The site on this Gfo/Idh/MocA family oxidoreductase posed a mixed chemical problem: a binder had to accommodate charged side chains, exposed loop backbone and scattered hydrophobic groups on one surface. The binder was a 115-residue nanobody, numbered here sequentially rather than by an antibody scheme. All complexes were modeled, and all binding outcomes were predicted from them rather than measured.

Target sequence: MTLNIGVIGTGAIGREHIRRITNNLSGAKIVAVTDVNAEAAKAAVDNYNLDAQVFPDDKTLIESGGVDAILVTSWGPAHQQSVMAGIKAGKYVFCEKPLATTAQGCME

Starting nanobody: QVQLQESGGGLVQAGGSLRLSCAASGSVSSSYTMTWYRQAPGKQREWVATMLKRGRALYASSVEGRFTLSRDNAKNTVYLQMNSLKPEDTAVYYCNLLQGLREYWGQGTQVTVSS

Computed backbone of the complex, before any changes:
Amino acid sequence: MTLNIGVIGTGAIGREHIRRITNNLSGAKIVAVTDVNAEAAKAAVDNYNLDAQVFPDDKTLIESGGVDAILVTSWGPAHQQSVMAGIKAGKYVFCEKPLATTAQGCME
Amino acid sequence: QVQLQESGGGLVQAGGSLRLSCAASGSVSSSYTMTWYRQAPGKQREWVATMLKRGRALYASSVEGRFTLSRDNAKNTVYLQMNSLKPEDTAVYYCNLLQGLREYWGQGTQVTVSS
């Protein structure tokens, strides 16, 4: 079936992944987006014409029943916090460049 | 601009049902996301459910299986069918519409579930 992805972070890396998922992957779609800058999240949804909810924070997105997997593209300590929250919520976690020696939680 | 009007709130006994409506008027496009939030006294506003632009619905885990979204495109109205209501569902329910970069909010409708 289709994998429903929530994107955390809509900076340059997040937008690159949005583009690739939208253009190149069958079986996955972006249904949720969040960014600490709410305007950036709205712009990503609008610019890429995503059929996605803009969530106010990563916790609400991660705990959503309609999101199967999260893609964590945020940097710094927020990156690891989102990864661990995804694991705790039983979601698949995809992450870009773990922040240092983060061990568990990223899907390989 | 867009105006939103919620309706359908009221008092109901636990286990009962209500249907909320969020009707959009004004310069409404065919491409919008409509979301229900709720806020109980003394609590933060929480996300409940979203009708995405293409008709897919997302639900908070606390309401999944009990609440169902539907939409009447001709009336630009989204409905929230709330079944098996619990006292903890008591709140003011607000609808939100995102169209392009603009968010619009309704005034809210009170839902009270007595035990």
């Amino acid at each position: 079936m289709t994998l429903n992805i929530g994107v955390i972070g809509t900076g340059a890396i997040g937008r690159e992944h949005i583009r690739r998922i939208t253009n190149n992957l069958s079986g996955a779609k972006i249904v949720a987006v969040t960014d600490v800058n709410a305007e950036a999240a709205k712009a990503a949804v609008d610019n890429y014409n995503l059929d996605a909810q803009v969530f106010p924070d990563d916790k609400t997105l991660i705990e959503s029943g309609g999101v199967d997997a999260i893609l964590v593209t945020s940097w710094g300590p927020a990156h690891q916090q989102s990864v661990m929250a995804g694991i705790k919520a039983g979601k698949y976690v995809f992450c870009e460049k773990p922040l240092a020696t983060t061990a568990q939680g990223c899907m390989e | 601009q867009v105006q939103l009007q919620e309706s359908g709130g009221g008092l109901v006994q636990a286990g009962g049902s209500l249907r909320l409506s969020c009707a959009a008027s004004g310069s409404v496009s065919s491409s919008y996301t409509m979301t229900w939030y709720r806020q109980a006294p003394g609590k933060q506003r929480e996300w409940v459910a979203t009708m995405l632009k293409r008709g897919r619905a997302l639900y908070a885990s606390s309401v999944e299986g009990r609440f169902t979204l539907s939409r009447d495109n001709a009336k630009n109205t989204v409905y929230l069918q709330m079944n098996s209501l619990k006292p903890e569902d008591t709140a003011v329910y607000y609808c939100n519409l995102l169209q392009g970069l603009r968010e619009y909010w309704g005034q809210g409708t009170q839902v009270t579930v007595s035990s």

In the starting model, binder CDR2 lay against target residues N49 to Q53 and the G65–G66 loop. Framework W47 rested on target F55, T60 and S64, while CDR3 reached target K42 and D46.

The first trial, T35A+L101R, improved predicted binding. In CDR3, L101 had rested against target K42 and D46, whereas R101 formed a salt bridge with D46, touched A43 and hydrogen-bonded to N47. In CDR1, A35 lost the threonine's hydrogen bond to target Q53, but binder Y37 gained one. The new charge pair may have helped, and both replacements were kept.

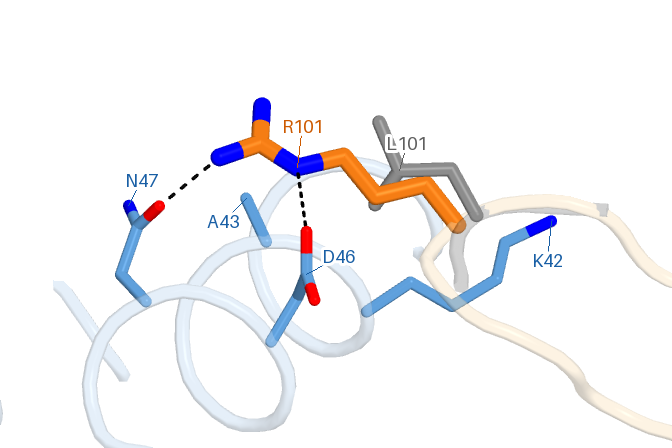
L101R is shown near target K42, D46 and N47, with the old side chain gray, the new one orange and target residues blue. These views use one predicted model apiece and draw its polar contacts as dashes; some don't hold up in repeat predictions, and the text doesn't count them.

K53R+R56H+Y59F+R101H brought a further increase in computed binding. Binder R53 added a salt bridge to target D51 and a hydrogen bond to the N49 backbone. Binder R56 had placed a positive charge near target K29; the largely neutral H56 instead nestled against N4, K29, V31 and G66 and hydrogen-bonded to the G66 backbone. Binder F59 preserved the backbone bond to target G65, and H101 exchanged the salt bridge with target D46 for a hydrogen bond. Better charge matching in CDR2 was a plausible cause, and all four were carried forward.

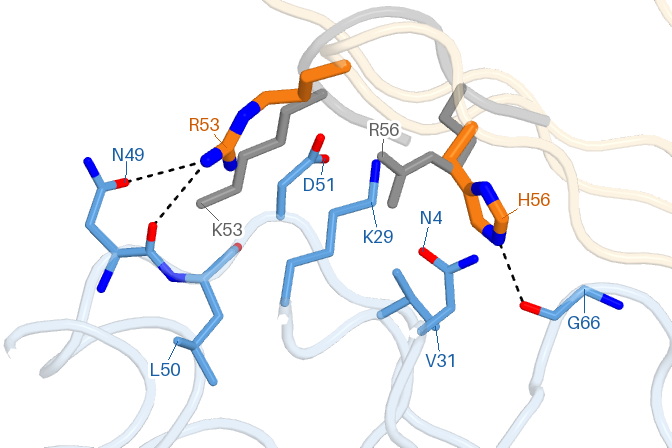
K53R and R56H are shown with target N4, K29, V31, N49, D51 and G66.

L52F+R53E+L58M+F59I appeared to hurt predicted binding severely compared with the best design so far. The variant could not be placed reliably, so its contacts were unknown. Glutamate may have been repelled by target D51, and phenylalanine may have crowded the space that binder L52 filled among target V31, D51, A52 and Q53.

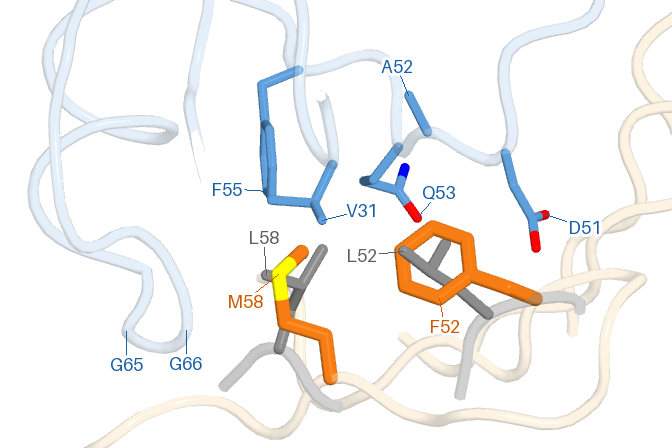
L58M and L52F are shown with target V31, D51, Q53, F55 and G66.

With L58V+H101Y, modeled binding dropped. The shorter binder V58 touched target Q53 and G66 but no longer reached the hydrophobic V31 and F55. Binder Y101 only grazed target D46, losing the histidine's hydrogen bond, and framework W47 also lost contacts. Either replacement could have been responsible.

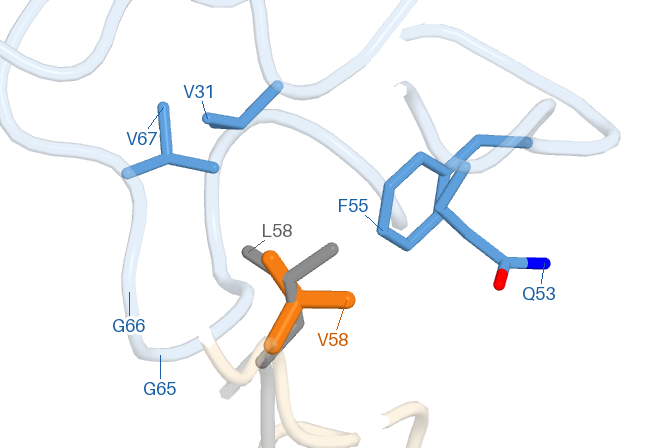
L58V is shown with target V31, Q53, F55 and G66.

T33I+L52H+R53P+R54F was predicted to bind much worse, and the model settled on no reliable arrangement. Binder T33 had scarcely met the target, but R53 and R54 had both hydrogen-bonded to target D51 through their backbones. Proline lacks an amide hydrogen and restricts loop shape, so it may have disrupted that grip.

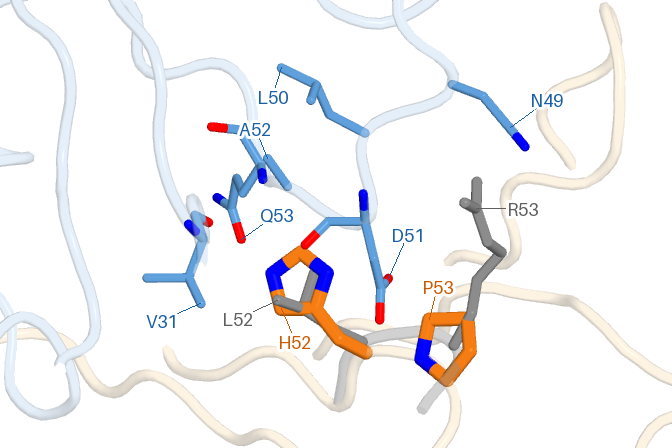
L52H and R53P are laid onto the earlier design's pose beside target V31, N49, D51 and Q53.

After R53K+L58F, the binder was expected to hold the target far more loosely than the best design so far. Binder K53 retained the positive charge but lost the salt bridge to target D51 and the bond to the N49 backbone. Binder F58 touched target Q53, F55, S64 and G66 but left V31, while framework W47 lost its hold on Q53. Conserving charge and hydrophobicity was apparently insufficient when shape changed.

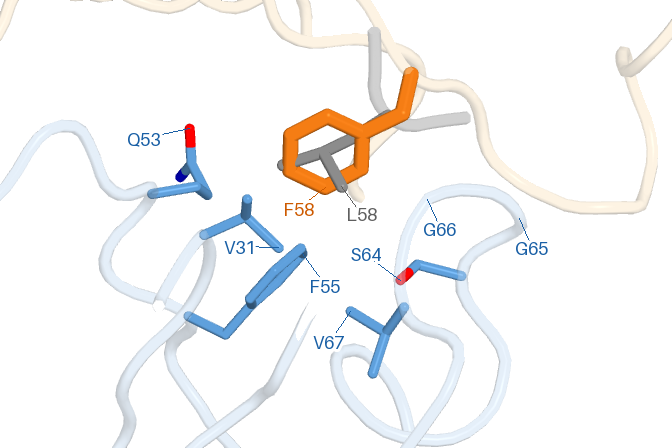
L58F is shown with target V31, Q53, F55, S64 and G66.

For R53L+H56N, predicted binding deteriorated. Binder L53 kept only its backbone bond to target D51, since leucine cannot make arginine's polar side-chain contacts. Binder N56 touched only target V31, giving up N4, K29 and G66. Both losses may have contributed.

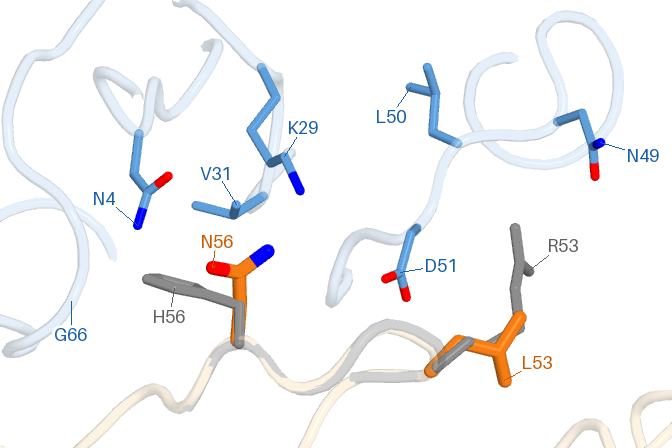
H56N and R53L are shown with target N4, K29, V31, D51 and G66.

T50H+L52K produced a large decrease in computed binding and no dependable complex. Binder T50 had hydrogen-bonded to target Q53, which L52 also touched. A bulkier ring at the first position, or a charge beside hydrophobic target V31 at the second, could have spoiled that fit.

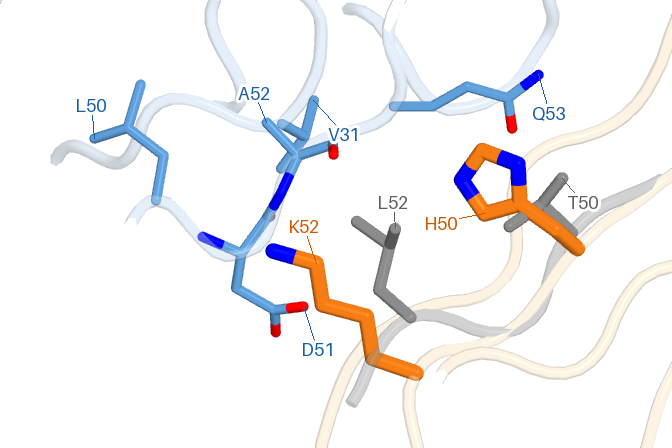
L52K and T50H are laid onto the earlier design's pose beside target V31, D51, A52 and Q53.

R53K+H56R+L58F+F59Y seemed to harm modeled binding greatly. Binder K53 and F58 repeated the contact changes seen with that pair alone. Binder R56 merely brushed target N4 and V31, losing the bond to G66, while binder Y59 kept its backbone bond to target G65. Because K53 and F58 had already fared very poorly together, any added cost of the other two was unclear.

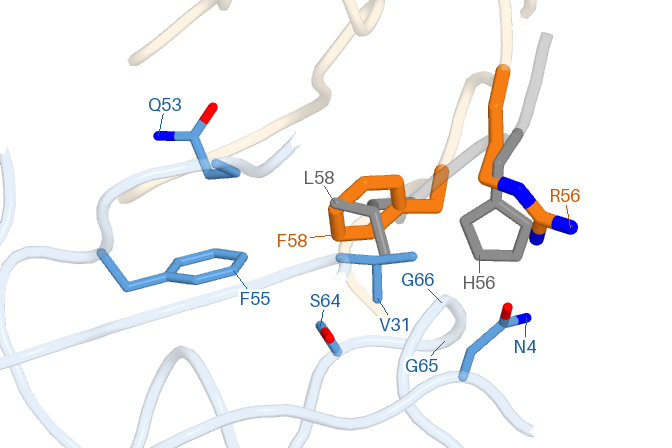
L58F and H56R are shown with target N4, V31, Q53, F55 and G66.

Given L52N+L58F, predicted binding fell steeply, and the binder's position became uncertain. Both leucines had rested on target V31. A polar amide and a larger, rigid ring probably covered that hydrophobic spot less well.

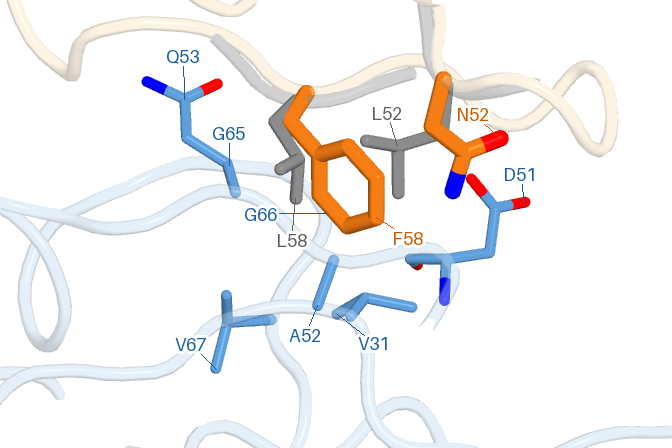
L58F and L52N are laid onto the earlier design's pose beside target V31, D51, Q53 and G66.

The prediction for R54G+L58V was essentially no change, and the pair was not adopted. Binder G54 lost the packing against target D51 but kept its backbone hydrogen bond, suggesting that the backbone mattered most there. Binder V58 again gave up target V31 and F55, and binder R53 lost its salt bridge, without an evident net cost. This pointed toward H101Y as the liability in the earlier V58 trial, although neither replacement was tested alone.

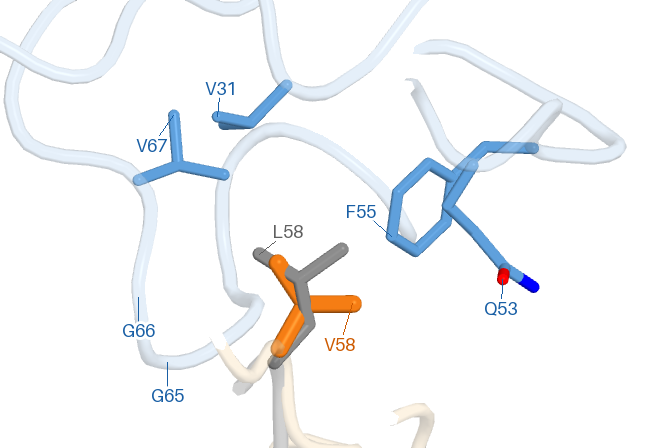
L58V is shown among target V31, Q53, F55, G65 and G66.

With T50G+L52Y+R53G+F59Y, computed binding deteriorated sharply, and no trustworthy placement emerged. The glycines removed side chains that had engaged target Q53 and D51 and may have made CDR2 more flexible. Tyrosine may also have been too large for the space occupied by binder L52.

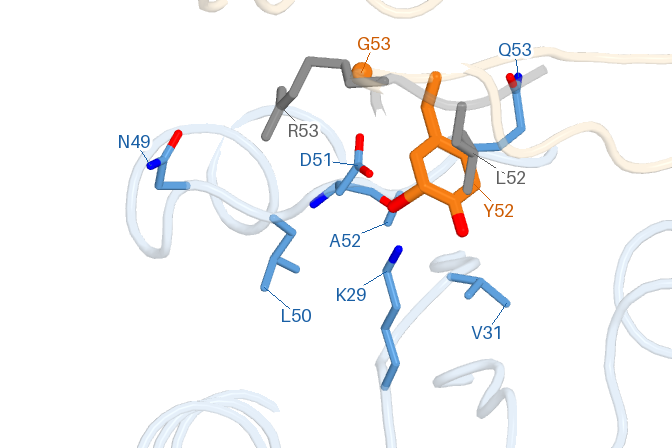
L52Y and R53G are shown with target V31, N49, D51, A52 and Q53.

L52P+L58H gave a large decrease in predicted binding, with the complex left unresolved. Proline could have distorted the CDR2 backbone next to target D51. Histidine also introduced a polar ring where binder L58 had met target V31 and F55.

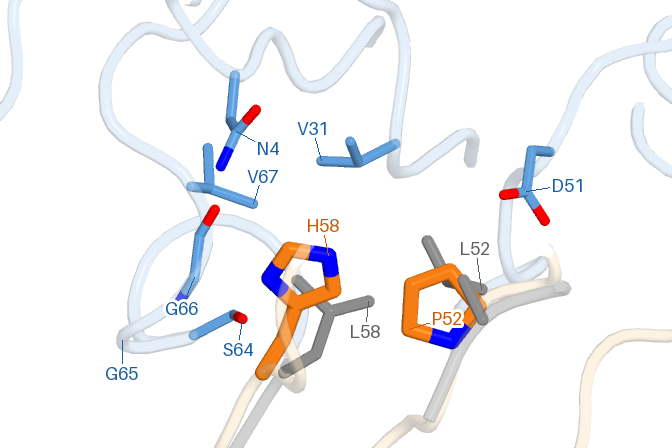
L58H and L52P are shown with target V31, D51, G65 and G66.

L52D+R53I appeared very damaging to modeled binding and yielded no reliable contacts. Aspartate put a negative charge where binder L52 had touched target V31 and the acidic D51. Isoleucine removed the neighboring positive charge, which probably compounded the mismatch.

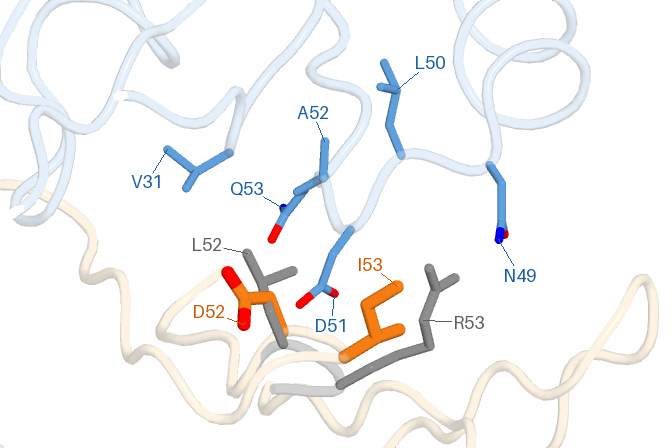
L52D and R53I are laid onto the earlier design's pose beside target V31, N49, D51 and Q53.

With L98K+E103T, predicted binding rose, and both replacements were kept. Neither CDR3 position touched the target consistently before or after. Binder L58 gained contact with target Q53, while binder W47, R53 and H101 lost hydrogen bonds to target Q53, N49 and D46, respectively. These contacts did not explain the gain, though a more positive binder might have suited the site's acidic residues at longer range.

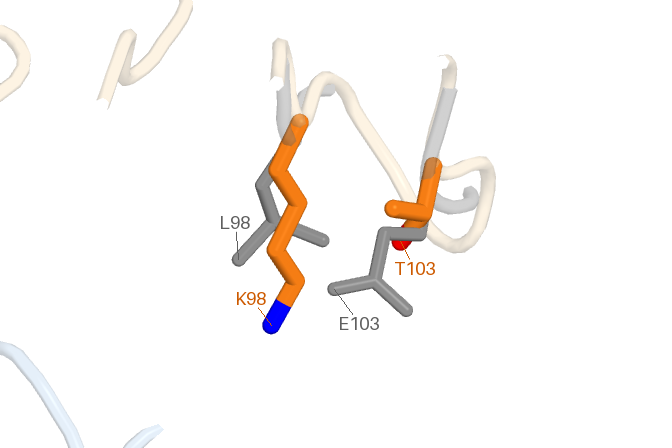
L98K and E103T are shown with no target residue close enough to draw.

After L52R+H56A, the modeled hold on the target was far looser than that of the best design so far. Binder R52 gained a salt bridge to target D51 and a hydrogen bond to its backbone but left A52, and binder K98 paired with target D46. Binder A56, however, lost all of the histidine's contacts with target N4, K29, V31 and G66. The added charge pairs apparently could not offset that loss, a poorer fit at binder position 52, or both.

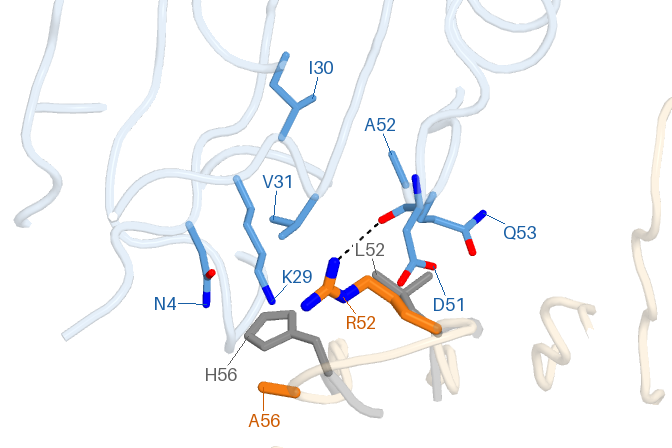
L52R and H56A are shown with target N4, K29, V31, D51 and A52.

R53Y+L58H was predicted to bind much worse and had no well-defined placement. Tyrosine removed the positive charge beside target D51, while histidine replaced a leucine lying against target V31, Q53, F55 and G66. Either change could have unsettled CDR2.

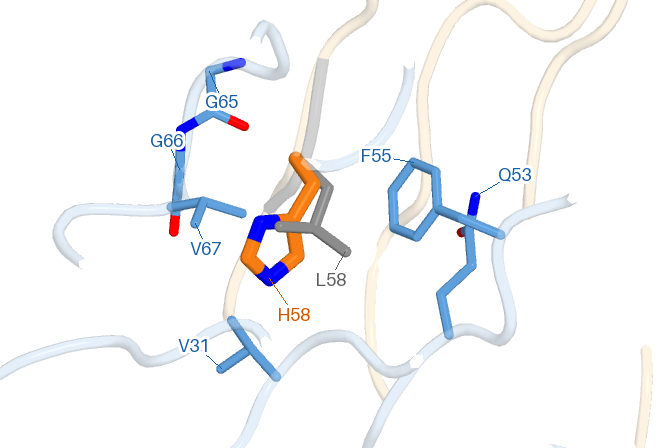
L58H is laid onto the earlier design's pose beside target V31, Q53, F55 and G66.

The best design overall carried T35A+K53R+R56H+Y59F+L98K+L101H+E103T relative to the start. Its predicted binding was far better than the starting nanobody's, and its interface was modeled with confidence.

Final nanobody: QVQLQESGGGLVQAGGSLRLSCAASGSVSSSYTMAWYRQAPGKQREWVATMLRRGHALFASSVEGRFTLSRDNAKNTVYLQMNSLKPEDTAVYYCNLKQGHRTYWGQGTQVTVSS

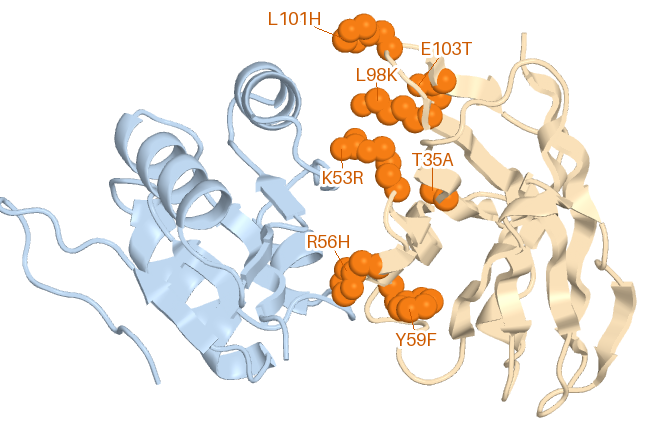
The whole final complex is shown with the target pale blue, the binder pale orange and the side chains that differ from the start as orange spheres.

The predictions favored an interface carried by CDR2, supported by framework W47 against target Q53, F55 and S64. On the binder, they favored a small hydrogen-bonding T50 facing target Q53, leucines at 52 and 58 around target V31, arginine at 53 beside target D51, and histidine at 56 between target K29 and G66. Binder positions 54 and 59 appeared to work mainly through backbone bonds to target D51 and G65, and a more positive CDR3 was favored through K98 and T103 without steady contact from either.

The models disfavored every variant that replaced binder L52, R53 or H56, as well as those with a ring at position 58, where valine was tolerated in one pairing. Like charges beside target D51 or K29 and prolines at binder 52 or 53 also looked best avoided. Because replacements always came in groups, these preferences remained inferences about the individual positions.